# Fitting a nanobody to a TssQ family lipoprotein

The site on this TssQ family T6SS-associated lipoprotein posed a mixed chemical problem. Its helices and loops set aromatic and aliphatic side chains among glutamates and exposed backbone, so a binder had to cover greasy surface without leaving polar groups unpaired. All structures and changes in binding were computed rather than measured.

Target sequence: MNFRLCRRVGTALIVLLLSACAARQGAAPVVDLGRNWQTAQLALEQGRQRYEQGRFDQAVMWLDEALTLGLRNTEDNVEAHKLAAFIACVQSRPDDCRRHFGELLAIDPDFELARAEVGHPMWGPVFREVKRSATAR

Starting nanobody: QVQLQESGGGLVQAGGSLRLSCAASGFTISTADLGWYRQAPGKEREFVAWINLFGNTKYADSVKGRFTISRDNAKNTVYLQMNSLKPEDTAVYYCARYKIRRPSGEFYWGQGTQVTVSS

Structure prediction before any mutation:
Amino acid sequence: MNFRLCRRVGTALIVLLLSACAARQGAAPVVDLGRNWQTAQLALEQGRQRYEQGRFDQAVMWLDEALTLGLRNTEDNVEAHKLAAFIACVQSRPDDCRRHFGELLAIDPDFELARAEVGHPMWGPVFREVKRSATAR
Amino acid sequence: QVQLQESGGGLVQAGGSLRLSCAASGFTISTADLGWYRQAPGKEREFVAWINLFGNTKYADSVKGRFTISRDNAKNTVYLQMNSLKPEDTAVYYCARYKIRRPSGEFYWGQGTQVTVSS
Repeated sequence: MNFRLCRRVGTALIVLLLSACAARQGAAPVVDLGRNWQTAQLALEQGRQRYEQGRFDQAVMWLDEALTLGLRNTEDNVEAHKLAAFIACVQSRPDDCRRHFGELLAIDPDFELARAEVGHPMWGPVFREVKRSATAR
Repeated sequence: QVQLQESGGGLVQAGGSLRLSCAASGFTISTADLGWYRQAPGKEREFVAWINLFGNTKYADSVKGRFTISRDNAKNTVYLQMNSLKPEDTAVYYCARYKIRRPSGEFYWGQGTQVTVSS
């Protein structure tokens, strides 16, 4: 594909496509707004399954969808952010890992990772750092 | 049933090298997070080196530049190449795996292999 041709046409299309993509992806375009929390719970379950399967790109997509739609209870919101942080840390995206742990702790300041989870060398130190920073405030 | 079997430990002079092996059974290492911890007498078990399914690695500061973790998926085996060994590297070395499970993950440990570095 010719990069110069895509760049010229893409500049105008990128602006329109970004606006259209954001509008179409930002909120679920579902006419049944009374079921957004049920749809969010289904998305979270897909995220859990993909995480357990090691399909992390798909897991993040479903976890982001669940958080965008709005999860009903504290425990589900905490889990969505926890799994998203775990994935970000193992994919060498430490800023996203910190951000998700920060969101988690904003929801539940007393949250602790399970013993085996906190011992994980890629996300355990990051969680402890974020929690230490949060409690210093 | 998950099993981790370490080998390759022994007595070595300071400045020498050893390669530890961890043969895994009951799971495929190419889809797993695993690595090495060590425990010196009278001390807590400490992190040494880690490799995840993406090939991203992490090392304890005390071993950076001297130790290298690697894996051979065909042999289902993880290695720890230890160069420029120091007496303070003397410890029992444990292979460890983190298994993804709900509601929380779980560590599995090998039996350990002794590394002794003499002056």

Numbering runs sequentially along each chain and follows no antibody scheme. Each step made swaps in the template, the best nanobody so far. Residues are the nanobody's unless marked as the target's.

## The outer edge of CDR3

Step 1, Gly105→Ser/Glu106→Asp, shifted predicted binding very unfavorably when placed in the template. Both original residues grazed target Ala116, and Gly105 also brushed target Glu117. The variant could not be placed reliably, and such faint contacts did not explain the loss.

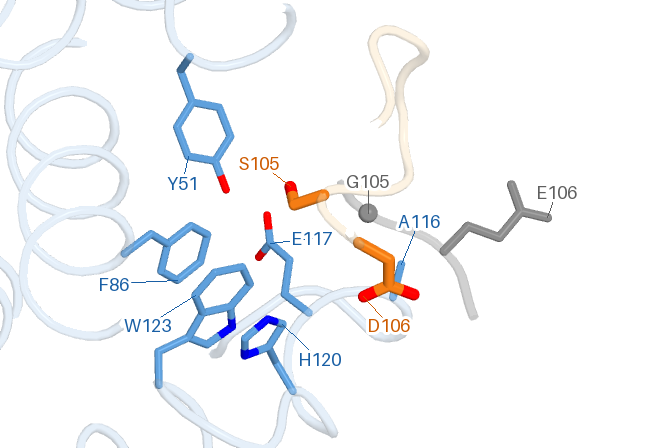
Gly105→Ser/Glu106→Asp near target Ala116 and Glu117, with old side chains gray, new ones orange and target residues blue. In every panel, a dashed line is a polar contact in that particular model; the discussion ignores those that don't recur across predictions.

Under Glu106→Asp alone, in step 2, the modelled interface became much weaker, again with no dependable pose. Aspartate keeps the charge but is one methylene shorter. Shortening was thus enough to hurt in this template, perhaps by altering the loop's shape.

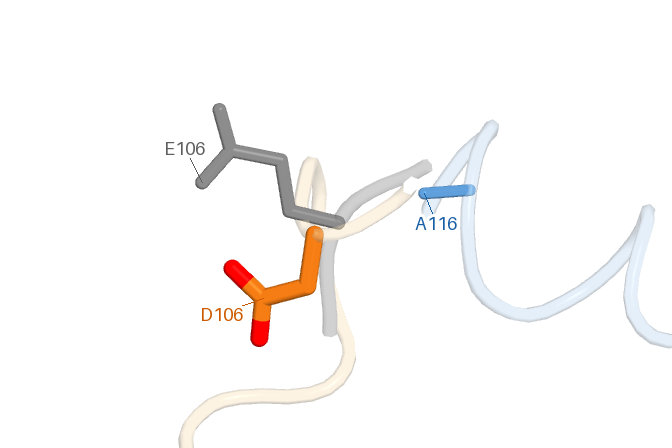
Glu106→Asp beside target Ala116.

With Pro103→Arg/Ser104→Lys in place for step 3, predicted binding fell steeply. Pro103 had skimmed target Lys82 and Glu117, and Ser104 had rested against that glutamate. Positive charges might seem suited to an acidic neighbor, but the variant's position was uncertain. Added bulk or the loss of proline's rigidity may have outweighed any attraction.

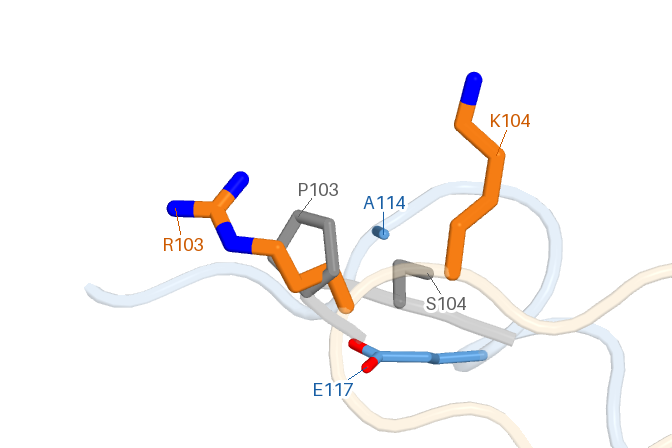
Pro103→Arg/Ser104→Lys with target Ala114 and Glu117.

## Where CDR2 and CDR3 met the target

Step 4, Leu53→Lys/Tyr98→Arg, moved computed binding sharply downward. Leu53 in CDR2 had leaned on target Phe56, while Tyr98 in CDR3 lay against target Ala116, His120 and Trp123. No trustworthy pose emerged. Flexible cations probably suited these largely nonpolar surfaces poorly, though neither swap could be blamed separately.

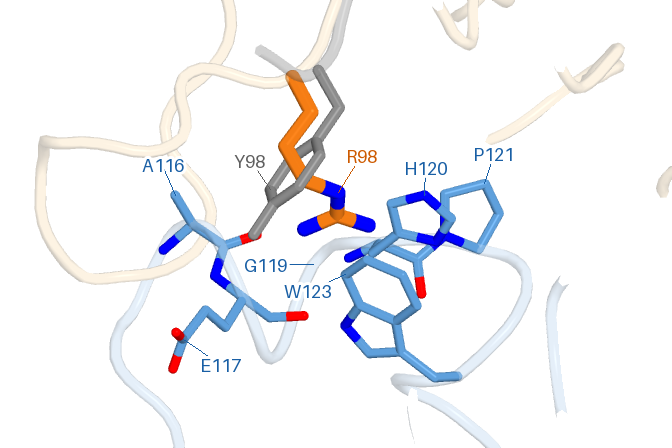
Tyr98→Arg, laid onto the template's pose, near target Ala116, His120 and Trp123.

Under Phe54→Glu/Tyr98→Phe, in step 5, the interface was predicted to become far weaker, and its geometry was unclear. Phe54 in CDR2 had covered target Phe56, Val90 and Gln91, where a carboxylate would likely be costly to bury. Position 98 kept its ring but lost its hydroxyl, a second possible cost.

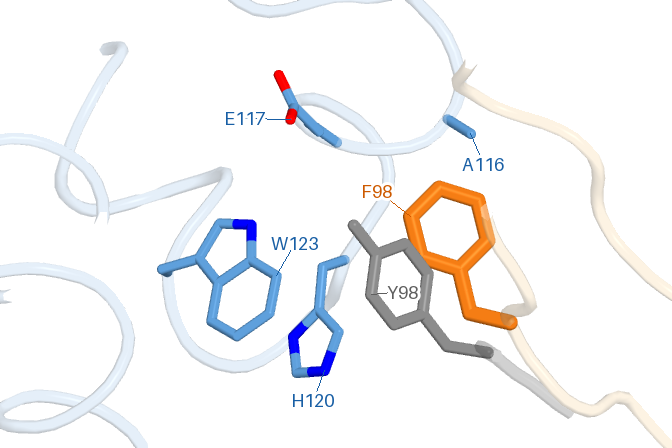
Tyr98→Phe, overlaid on the template's pose, with target Ala116, His120 and Trp123.

With Phe54→Asn/Arg102→Ala in step 6, expected binding dropped heavily and no pose was convincing. Arg102 in CDR3 had formed salt bridges with target Glu45 and Glu52, despite lying near the like-charged target Arg48. Losing those bridges, the aromatic packing of Phe54, or both could explain the drop.

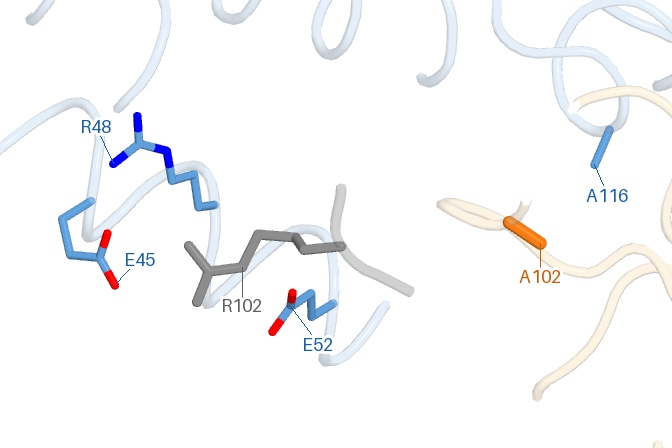
Arg102→Ala, set onto the template's pose, with target Glu45, Arg48 and Glu52.

Step 7 put Asn52→Leu/Leu53→Thr into CDR2 and shifted predicted binding unfavorably. Asn52 had hydrogen-bonded to the backbone of target Val90 and nestled against target Met122. The new contacts were uncertain, but leucine's side chain cannot make that bond, and threonine offers less nonpolar surface to target Phe56.

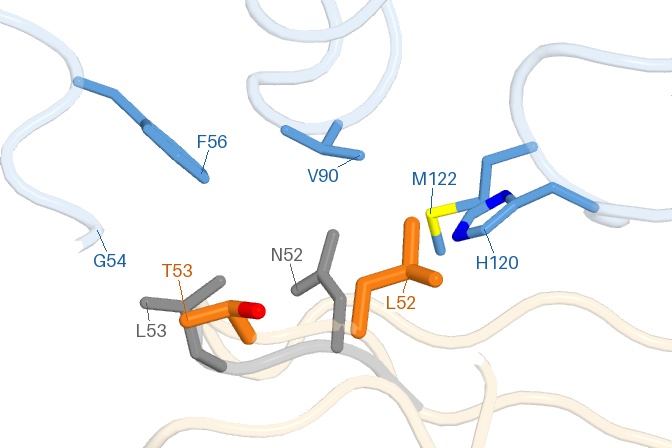
Asn52→Leu/Leu53→Thr, laid onto the template's pose, with target Phe56, Val90 and Met122.

## Along CDR3 and its neighbors

Under Lys99→Asn/Glu106→Asp, in step 8, the modelled interface became stronger, and this variant became the template. Position 99 made no lasting target contact before or after, and position 106 still only grazed target Ala116. Ile100, however, traded packing against target Tyr51 and Glu52 for target Val90 and Trp123, and gained a backbone hydrogen bond to target Tyr51. Arg102 no longer sat near target Arg48.

Since Glu106→Asp alone had been harmful, Asn99 made the difference here, probably by letting the loop settle differently.

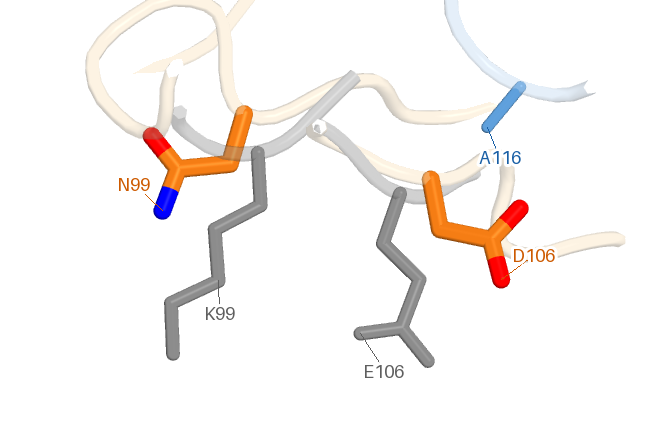
Lys99→Asn/Glu106→Asp with target Ala116.

With Ile100→Val/Arg102→Val in step 9, computed binding plunged, leaving no reliable pose. Arg102 by now only brushed target Tyr51, whereas Ile100 sat against target Val90 and Trp123. Trimming the isoleucine may have loosened that packing, although a branched residue at 102 could also have disturbed the loop.

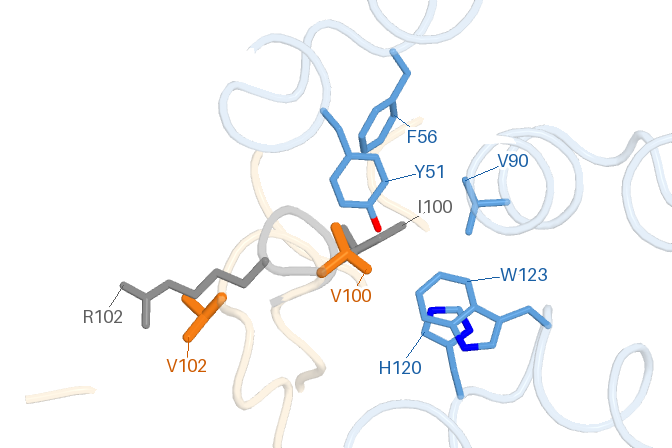
Ile100→Val/Arg102→Val with target Tyr51, Val90 and Trp123.

Step 10, Lys58→Gly/Tyr98→Leu, pushed predicted binding far below the template's. Lys58 in CDR2 had hydrogen-bonded to the backbone of target Pro121 and lain along target Met122. Tyr98 had contacted target Ala116, Glu117, His120 and Trp123. The variant's placement was doubtful, plausibly because glycine lacks lysine's reach and leucine lacks a flat ring.

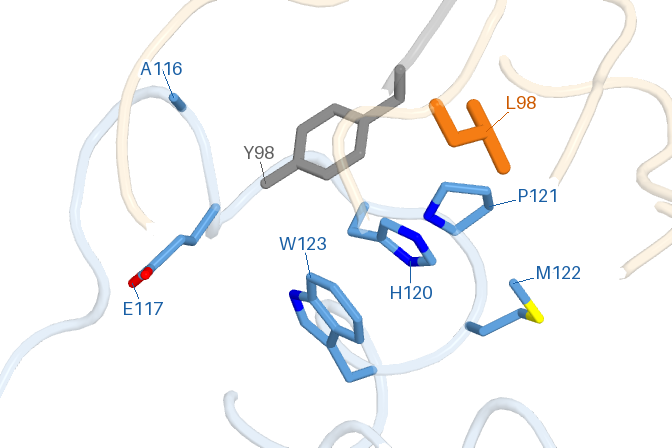
Tyr98→Leu among target Ala116, Glu117, His120 and Trp123.

Under Gly105→Ser/Asp106→Glu, in step 11, the predicted interface became much stronger, and both swaps were carried forward. The two positions still only skimmed target Ala116, but Pro103 now packed against target Tyr51, Phe86 and Glu117. Serine is less flexible than glycine and may, with the restored glutamate, have favored a loop shape that seated the proline. Neither swap earned sole credit, and Ser105 had not rescued the step 1 variant, which carried Lys99 and Asp106.

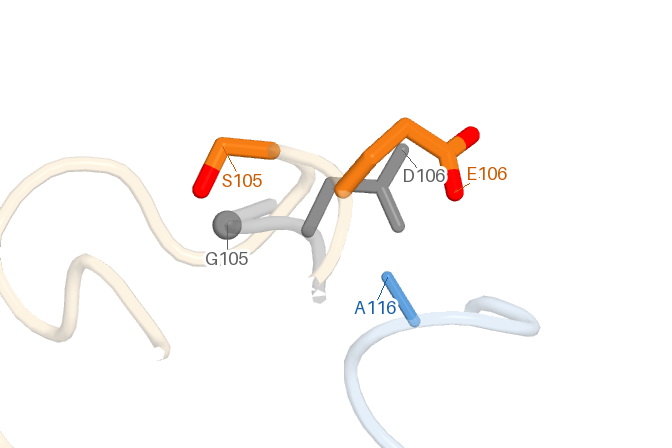
Gly105→Ser/Asp106→Glu beside target Ala116.

With Asn52→Phe/Ile100→Trp in step 12, expected binding fell sharply and the pose became uncertain. Phenylalanine could not keep the hydrogen bond from Asn52 to the backbone of target Val90. Ile100 already fitted among target Phe56, Val90 and Trp123, where tryptophan may have been too large.

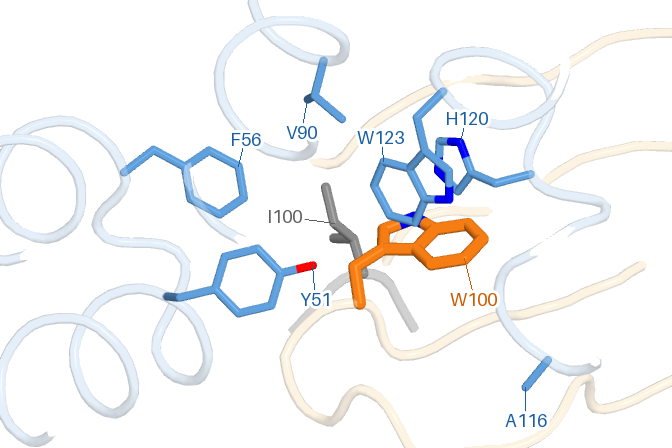
Ile100→Trp among target Tyr51, Phe56, Val90 and Trp123.

Step 13, Thr57→Arg/Ser104→His, shifted computed binding very unfavorably. Position 57 in CDR2 grazed target Met122 before and after, while His104 kept a faint contact with target Glu117 and lost one with target Ala116. These small differences did not account for the result.

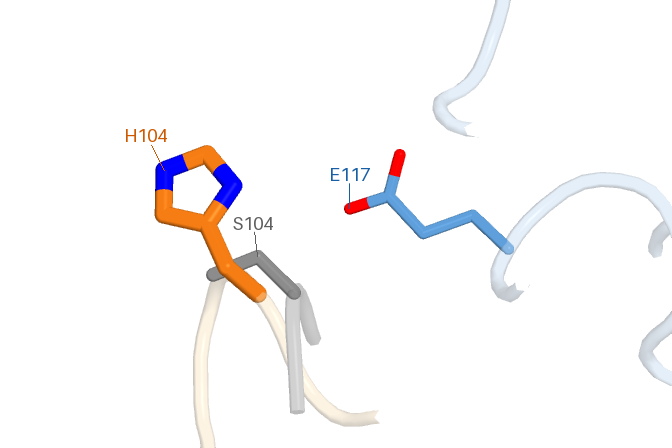
Ser104→His beside target Glu117.

## CDR1 and the central patch

Under Ala32→Tyr, in step 14, the modelled interface grew stronger, and the swap joined the template. Neither side chain at this CDR1 position touched the target consistently. Elsewhere, Trp50 gained packing against target His120 and Pro103 against target Trp123, while Tyr37 lost its hydrogen bond and Phe107 its packing at target Gly119. The benefit was presumably indirect, perhaps through support of neighboring loops.

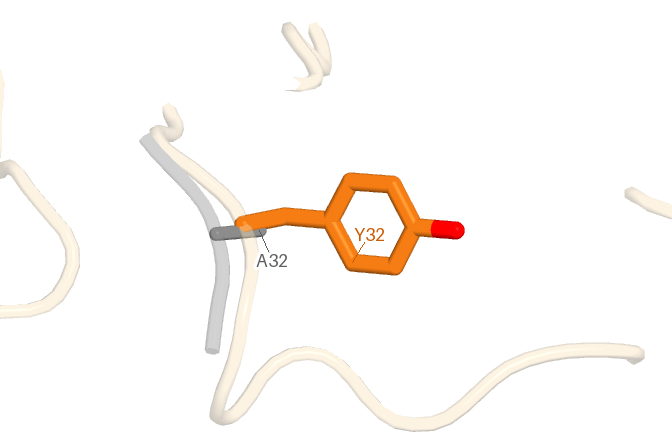
Ala32→Tyr, with no target residue close enough to be drawn.

With Asn56→Arg/Ile100→Gly in step 15, predicted binding dropped steeply, and the nanobody could not be positioned with confidence. Asn56 in CDR2 had hydrogen-bonded to target Ser92 and the backbone of target Val90. Arginine was probably too long to reproduce those bonds, and glycine left no side chain to fill the nonpolar space at position 100.

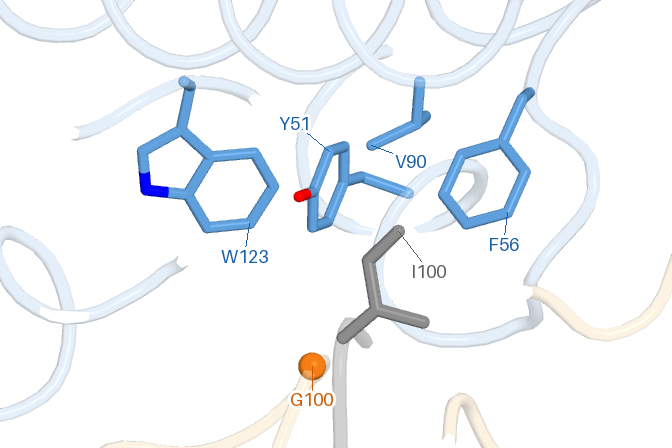
Ile100→Gly, overlaid on the template's pose, with target Tyr51, Phe56, Val90 and Trp123.

Step 16 placed Tyr98→Phe alone in the template and greatly lowered computed binding. The ring still lay against target His120 and Trp123 and even added target Ala116, so lost packing was no explanation. The hydroxyl apparently mattered, possibly within the nanobody, since it showed no hydrogen bond to the target.

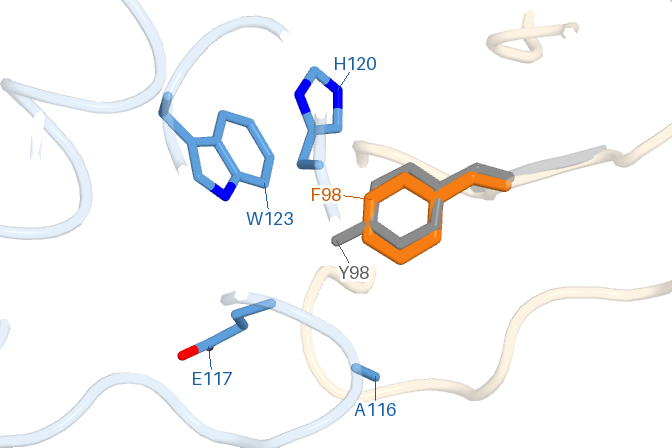
Tyr98→Phe with target Ala116, Glu117, His120 and Trp123.

## The whole interface

The best design was the step 14 template, which differed from the start by Ala32→Tyr/Lys99→Asn/Gly105→Ser. Its interface was modelled with confidence, and its predicted binding was far better than that of the start.

Best sequence: QVQLQESGGGLVQAGGSLRLSCAASGFTISTYDLGWYRQAPGKEREFVAWINLFGNTKYADSVKGRFTISRDNAKNTVYLQMNSLKPEDTAVYYCARYNIRRPSSEFYWGQGTQVTVSS

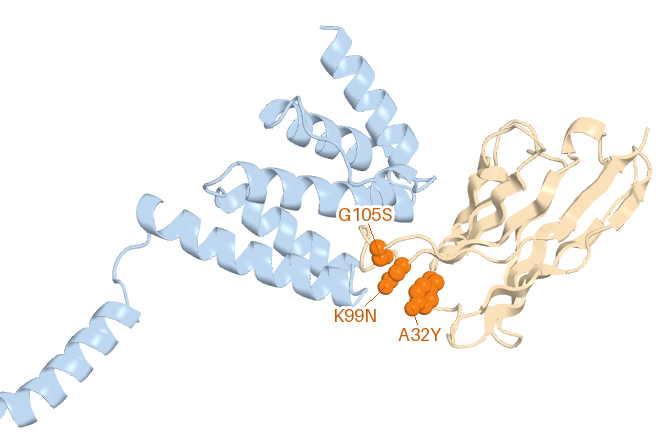
The whole complex, with the target pale blue, the nanobody pale orange and side chains that differ from the start as orange spheres.

The predictions favored close nonpolar packing. In CDR3, that meant tyrosine at 98, hydroxyl included, against target His120 and Trp123; isoleucine at 100 among target Phe56, Val90 and Trp123; and proline at 103 against target Tyr51, Phe86, Glu117 and Trp123. Leu53 and Phe54 covered target Phe56, and Phe47 and Trp50 covered target Pro121.

Polar side chains completed the favored interface. The short amides of Asn52 and Asn56 bonded to the backbone of target Val90, Lys58 reached the backbone of target Pro121, and Asp33 paired with target His120. Tyr32, Asn99 and the Ser105/Glu106 pair appeared to help indirectly, with little or no target contact.

The predictions disfavored removing the Tyr98 hydroxyl, as well as variants that put charge on the nonpolar patches, resized Ile100, replaced the CDR2 hydrogen bonders or added bulk at 104. Only the hydroxyl was tested alone, so the other cautions rested on paired swaps.